The target is the chromosome partitioning protein ParB from Alphaproteobacteria, possibly a single domain of it.

Target sequence: MARNEPVQIHEISVDEIYVPAPRRKTLKDAKVEELAEDILENGQLRPIQVRLGKDRYVLIEGYHRLQACMSLGEKIIEAYIVQAKKF

Starting minibinder: SRELREIVRYHIEVNADLYGQFEPETARALKAQLRETVGSARSVREGERLAKKFVVFLFKLLRAVKEAEAQ

All structures and outcomes here were computed rather than measured, by predicting each complex and scoring its interface.

## Trial 1: two positive charges

K53L and R63M, both on binder helix 3, scored far below the starting design, which remained the reference. K53 had rested against target L40, and R63 had formed a salt bridge with target E33. Methionine cannot make that charge pair, but the variant had no reliable pose to show which edit mattered.

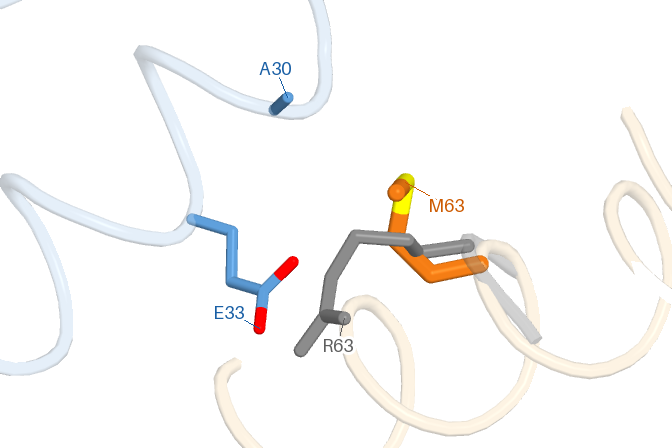
R63M near target A30 and E33, overlaid on the earlier pose, with the old side chain gray, the new one orange and target residues blue. Dashes in these pictures mark polar contacts in a single prediction; a bond that most other predictions lack is treated as absent in the text.

## Trial 2: two polar contacts

The calculation strongly disfavored N15D with K60V. On binder helix 1, N15 had hydrogen-bonded to target S71, including its backbone, while on helix 3, K60 had paired with target E37 and touched E33. Aspartate lacks asparagine's hydrogen-bond donor and valine has no charge. Either change might explain why the binder could not be placed with confidence.

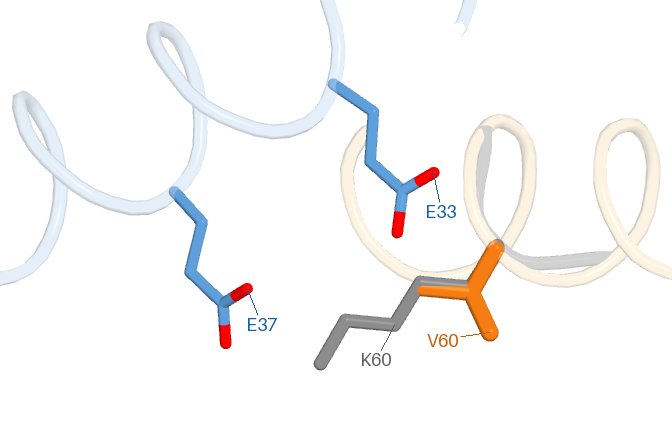
K60V beside target E33 and E37, overlaid on the earlier pose.

## Trial 3: along helix 1

Y10R and N15S together scored far below the reference. The binder's Y10 had lain against target loop residues G73 and K75. Arginine may have been unwelcome beside that lysine, and serine may have been too short to replace N15's bonds to target S71. No dependable pose emerged.

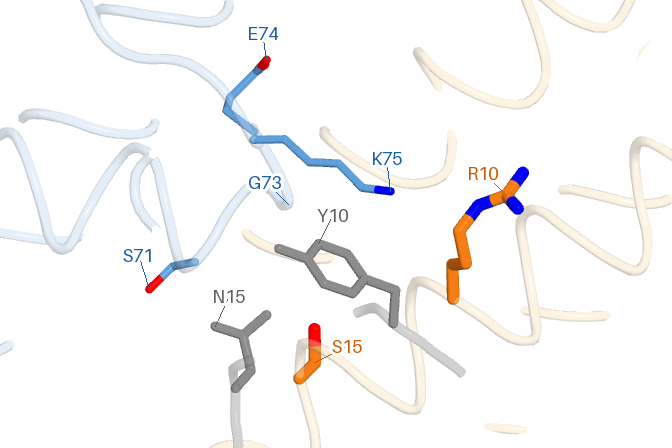
Y10R and N15S with target S71, G73, E74 and K75.

## Trial 4: positions 5 and 11

R5E with H11Y scored about level with the reference and was not kept. Binder position 5 made no steady contact. Tyrosine 11 packed against target L72 and G73, as histidine had, and added a hydrogen bond to the L72 backbone. Binder Y10 also bonded to the target G73 backbone, and V55 reached target L72, yet these extra contacts brought no clear gain.

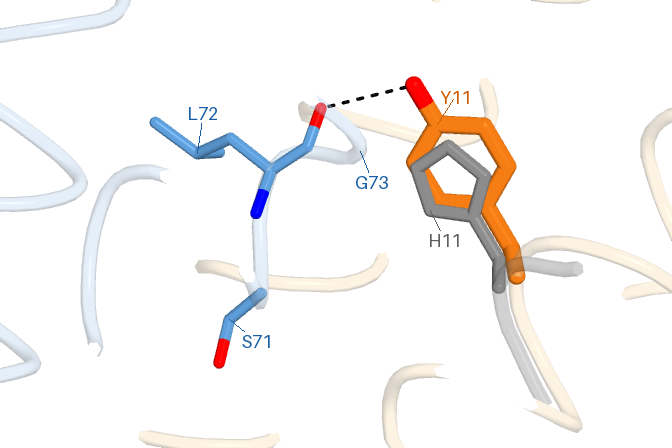
H11Y beside target S71, L72 and G73.

## Trial 5: two ring side chains

H11F with F22L was strongly favored and became the reference. Binder position 22, in a loop, had no steady target contact in either form. F11 covered target L72 and G73 as histidine had, and a nonpolar ring plausibly suited that leucine and glycine better, though the edits were not separated. On helix 3, V55 gained packing with target L72, while V56 lost it with target A36 and K60 with target E33.

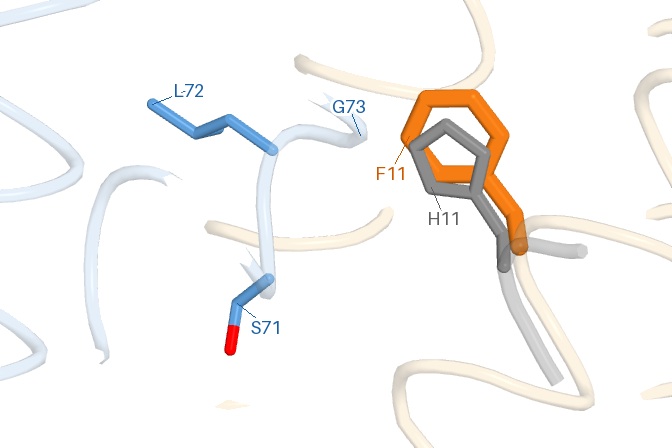
H11F against target S71, L72 and G73.

## Trial 6: lysines on helix 3

K52R and K60L scored far below the reference, with no trustworthy pose. The binder's K52 had done two jobs, laying its hydrocarbon stem on target L40 and L72 while its charged tip paired with E74. Arginine kept the charge but may have fitted poorly. Leucine 60, meanwhile, could not replace the salt bridges to target E33 and E37.

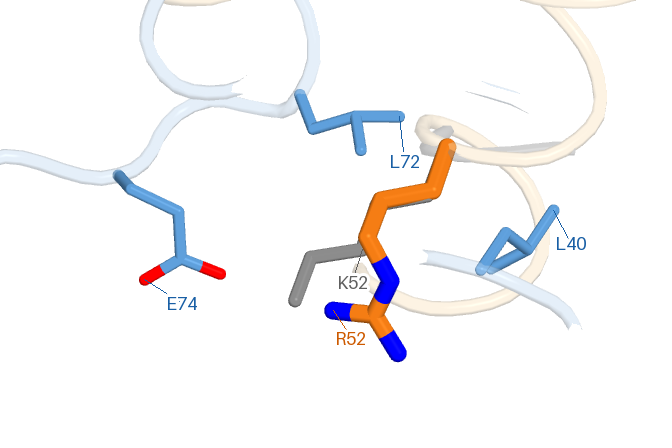
K52R among target L40, L72 and E74, overlaid on the earlier pose.

## Trial 7: positions 8, 21 and 61

V8A, Q21K and L61I scored above the reference, and all three were carried forward. Q21, on binder helix 1, had only grazed target D29, whereas lysine formed a salt bridge with it. That charge pair was the likeliest explanation, since binder positions 8 and 61 had no steady contacts. Y10 also gained a hydrogen bond to the target G73 backbone.

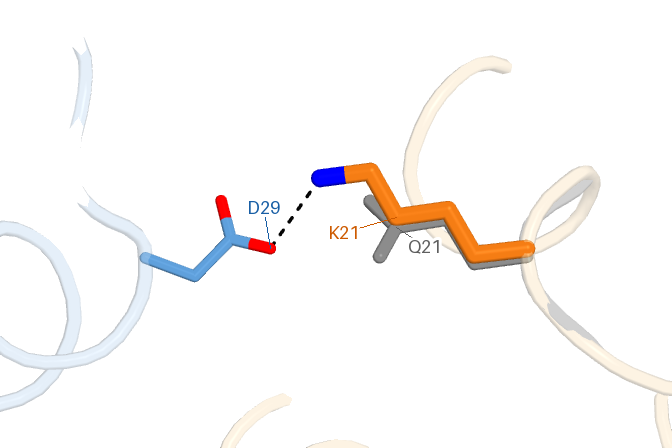
Q21K next to target D29.

## Trial 8: a ring and a charge reversal

The pair L18F and K52E was heavily disfavored. Binder L18 had just brushed target D29 and S71. Glutamate 52 put a negative charge where lysine had paired with target E74, so repulsion was plausible, although the prediction was too uncertain to show it or to clear L18F.

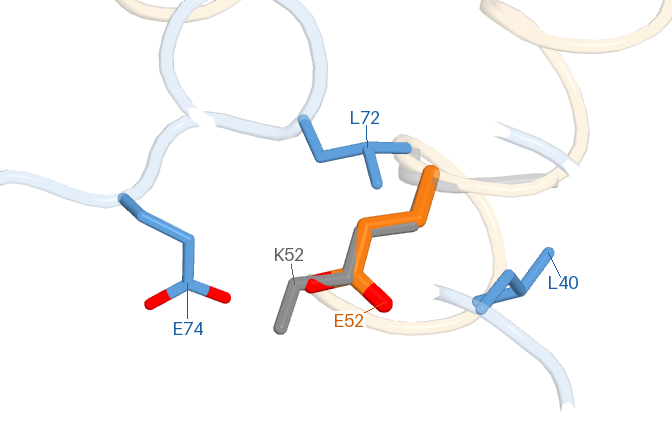
K52E near target L40, L72 and E74, overlaid on the earlier pose.

## Trial 9: smaller side chains

Y10H with L18S scored below the reference. Histidine preserved tyrosine's hydrogen bond to target G73 and its packing on G73 and K75, while serine 18 lost leucine's faint contacts. Binder F59 gained target A36, but K60 lost its bridge to target E33. These small shifts did not point to one cause.

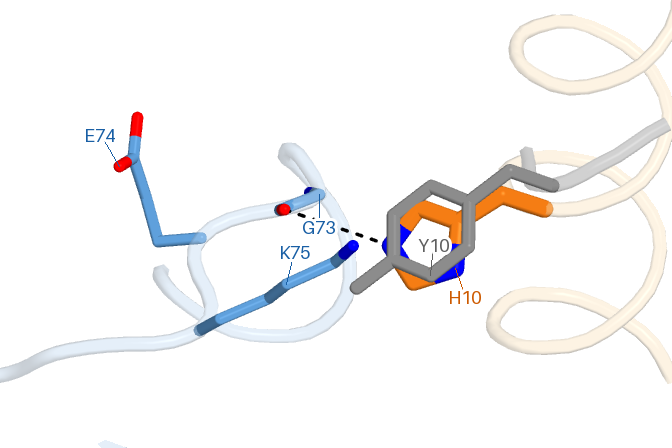
Y10H beside target G73, E74 and K75.

## Trial 10: positions 18, 49 and 60

L18Y, R49L and K60A left the outcome essentially unchanged, and the reference stayed. Binder Y18 reached target Q67, L49 grazed target L40, and F59 picked up target A36. Alanine 60 gave up both salt bridges, and Y10 lost its hydrogen bond. Gains may have offset losses, but K60's charge was evidently dispensable in this combination.

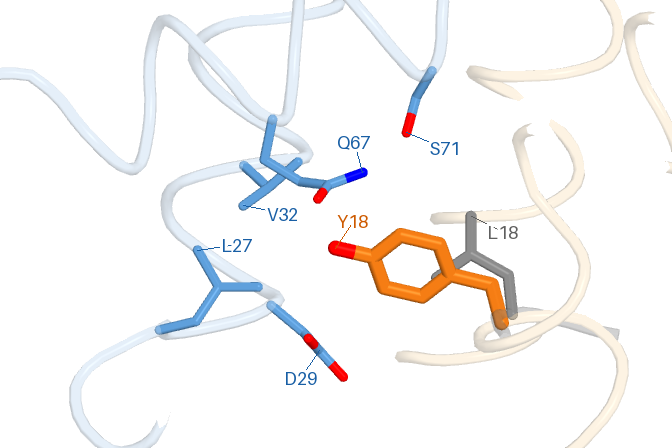
L18Y with target L27, D29, V32, Q67 and S71.

## Trial 11: two methionines

The calculation disfavored Y10M with V14M. Binder position 14 went from skimming target M70 and S71 to packing on G73, but methionine 10 lost all of tyrosine's steady contacts. Since histidine had kept them, a flat, polar ring seemed better suited to this target loop than a flexible chain.

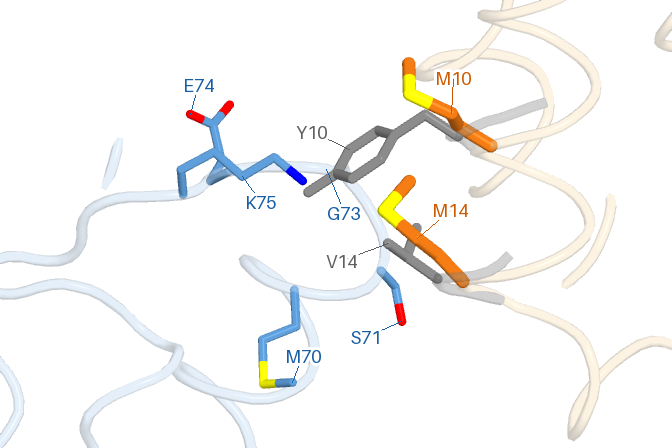
V14M and Y10M with target M70, S71, G73, E74 and K75.

## Trial 12: two reversions

F11H and K21Q scored below the reference. Binder H11 touched target L72 but not G73, Q21 lost the salt bridge to target D29, and Y10's hydrogen bond disappeared. The result was consistent with F11 and K21 contributing, without revealing their shares.

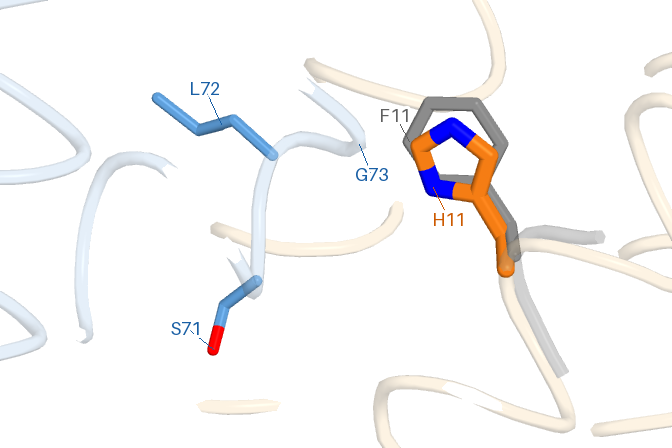
F11H near target S71, L72 and G73.

## Trial 13: positions 11 and 63

F11Q with R63H fell far below the reference. Glutamine hydrogen-bonded to the target L72 backbone but gave up the ring's packing, seemingly a poor trade. Histidine 63, shorter than arginine and mostly uncharged, hardly reached target E33. The binder also lost the Y10 hydrogen bond and K60's bridge to target E33.

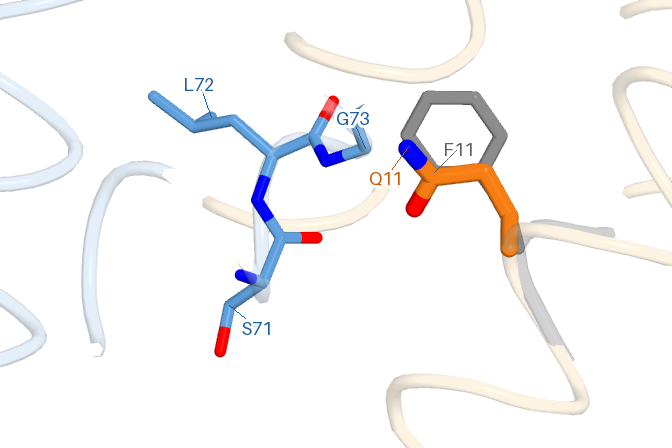
F11Q beside target S71, L72 and G73.

## Trial 14: positions 58 and 65

L58A with V65E was favored and became the new reference. Neither helix 3 position touched the target steadily, before or after. Binder K21 and L62 gained packing on target D29, while F59 lost it on target S71. The helices may have settled differently, but the contacts offered no direct explanation.

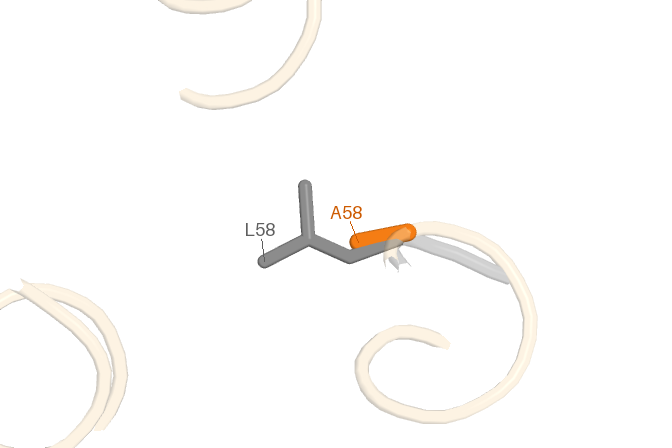
L58A, with no target residue close enough to be drawn.

## Trial 15: positions 21 and 61

Reverting with K21Q and I61L scored below the reference. Binder Q21 hydrogen-bonded to target D29 in place of lysine's salt bridge and packing, and Y10 lost its hydrogen bond. With position 61 still making no steady contact, this strengthened the case for a positive charge at binder position 21.

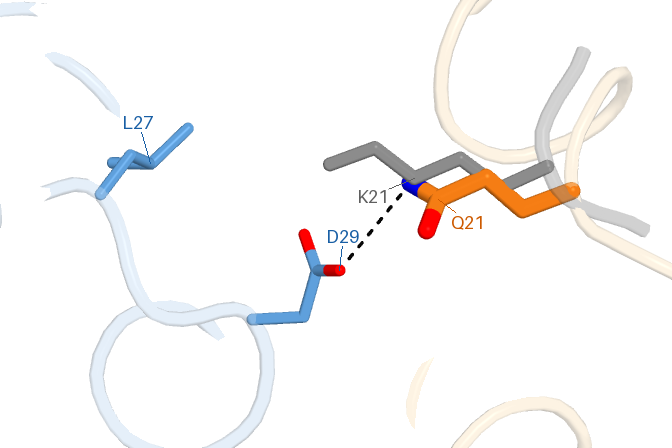
K21Q with target L27 and D29.

## Trial 16: histidine and phenylalanine

F11H and L62F were strongly disfavored. Binder H11 again missed target G73, while F62 packed on target D29 as leucine had. F59 regained target S71, but Y10's hydrogen bond went, as did the packing of K21 on target D29 and V55 on target L72. The bulkier residue 62 may have compounded the loss of F11.

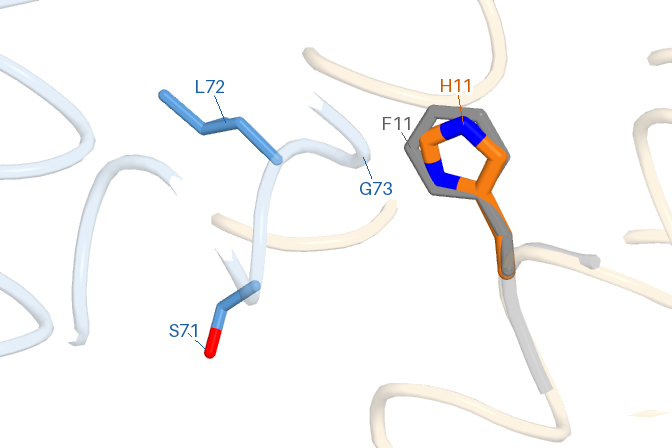
F11H alongside target S71, L72 and G73.

## Trial 17: neighbors on helix 3

K52N with K53Y scored below the reference. Binder N52 still packed on target L40 and L72 but lost the salt bridge to E74. Tyrosine 53 made fuller contact with target L40 than lysine had, apparently too little to make up for the missing charge pair.

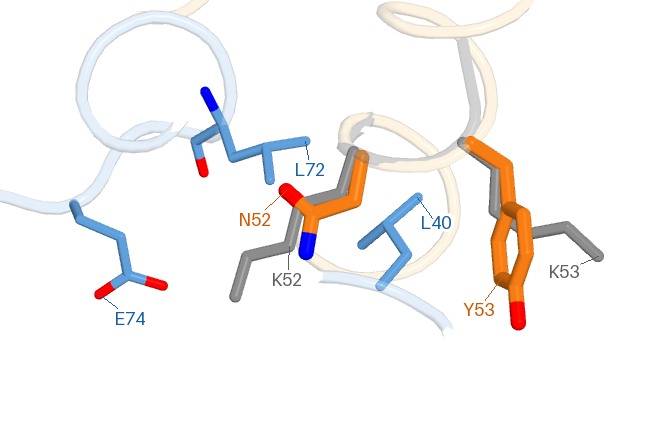
K52N and K53Y with target L40, L72 and E74.

## Trial 18: positions 15 and 55

N15H and V55Q landed far below the reference, without a credible pose. Both binder residues had met target S71, N15 through hydrogen bonds and V55 through packing that extended to L72. Histidine may have disrupted the bonding geometry, and glutamine brought a longer, polar group to a nonpolar contact.

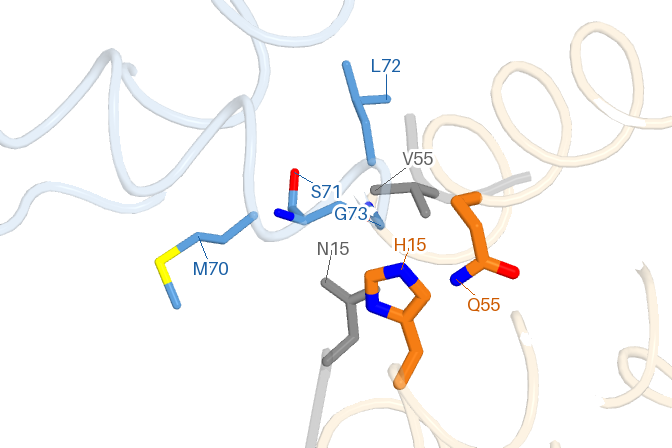
N15H and V55Q with target M70, S71, L72 and G73.

## Trial 19: positions 52 and 59

The calculation strongly disfavored K52N with F59L, and the binder's placement became uncertain. Binder F59 had covered target V32 and E33. Because K52N had retained a pose alongside K53Y, losing this large ring probably added to the damage, though F59L was never tried alone.

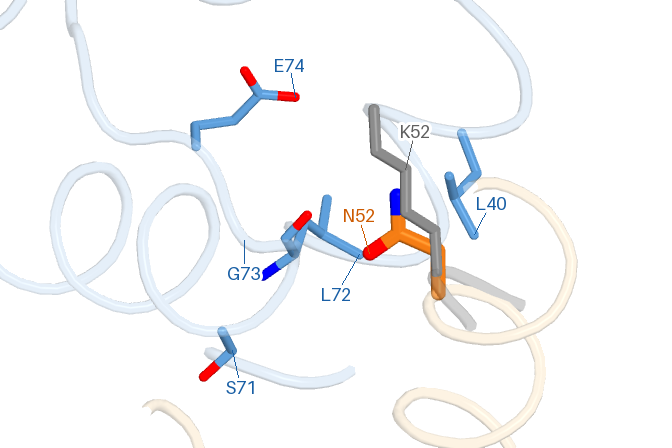
K52N near target L40, S71, L72, G73 and E74, overlaid on the earlier pose.

## The final design

The best design came from trial 14 and carried V8A, H11F, Q21K, F22L, L58A, L61I and V65E. It scored far above the start, with a confidently predicted interface.

Final sequence: SRELREIARYFIEVNADLYGKLEPETARALKAQLRETVGSARSVREGERLAKKFVVFAFKILRAEKEAEAQ

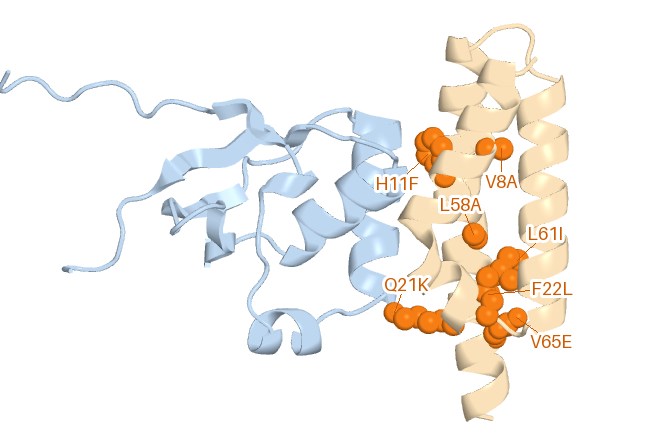
The final complex, with the target pale blue, the binder pale orange and side chains that differ from the start as orange spheres.

## What this target wants

Around target residues 71 to 75, the predictions favor rings and a well-placed amide from binder helix 1: tyrosine at 10, nonpolar phenylalanine at 11 and asparagine at 15. On helix 3, the modelled packing comes from binder V55 on target S71 and L72, V56 on A36 and E37, F59 on V32 and E33, and L62 on D29.

The predictions also favor positive side chains facing the target's acidic residues: binder K21 and K66 at target D29, R63 at E33, and K52 at E74. Binder K60 bridges target E33 and E37 but was replaceable in one combination.

They argue against replacing binder N15, K52 or R63, removing the ring at 10, 11 or 59, or making 55 polar. Every edit came with at least one other, so these preferences for individual positions remain inferences.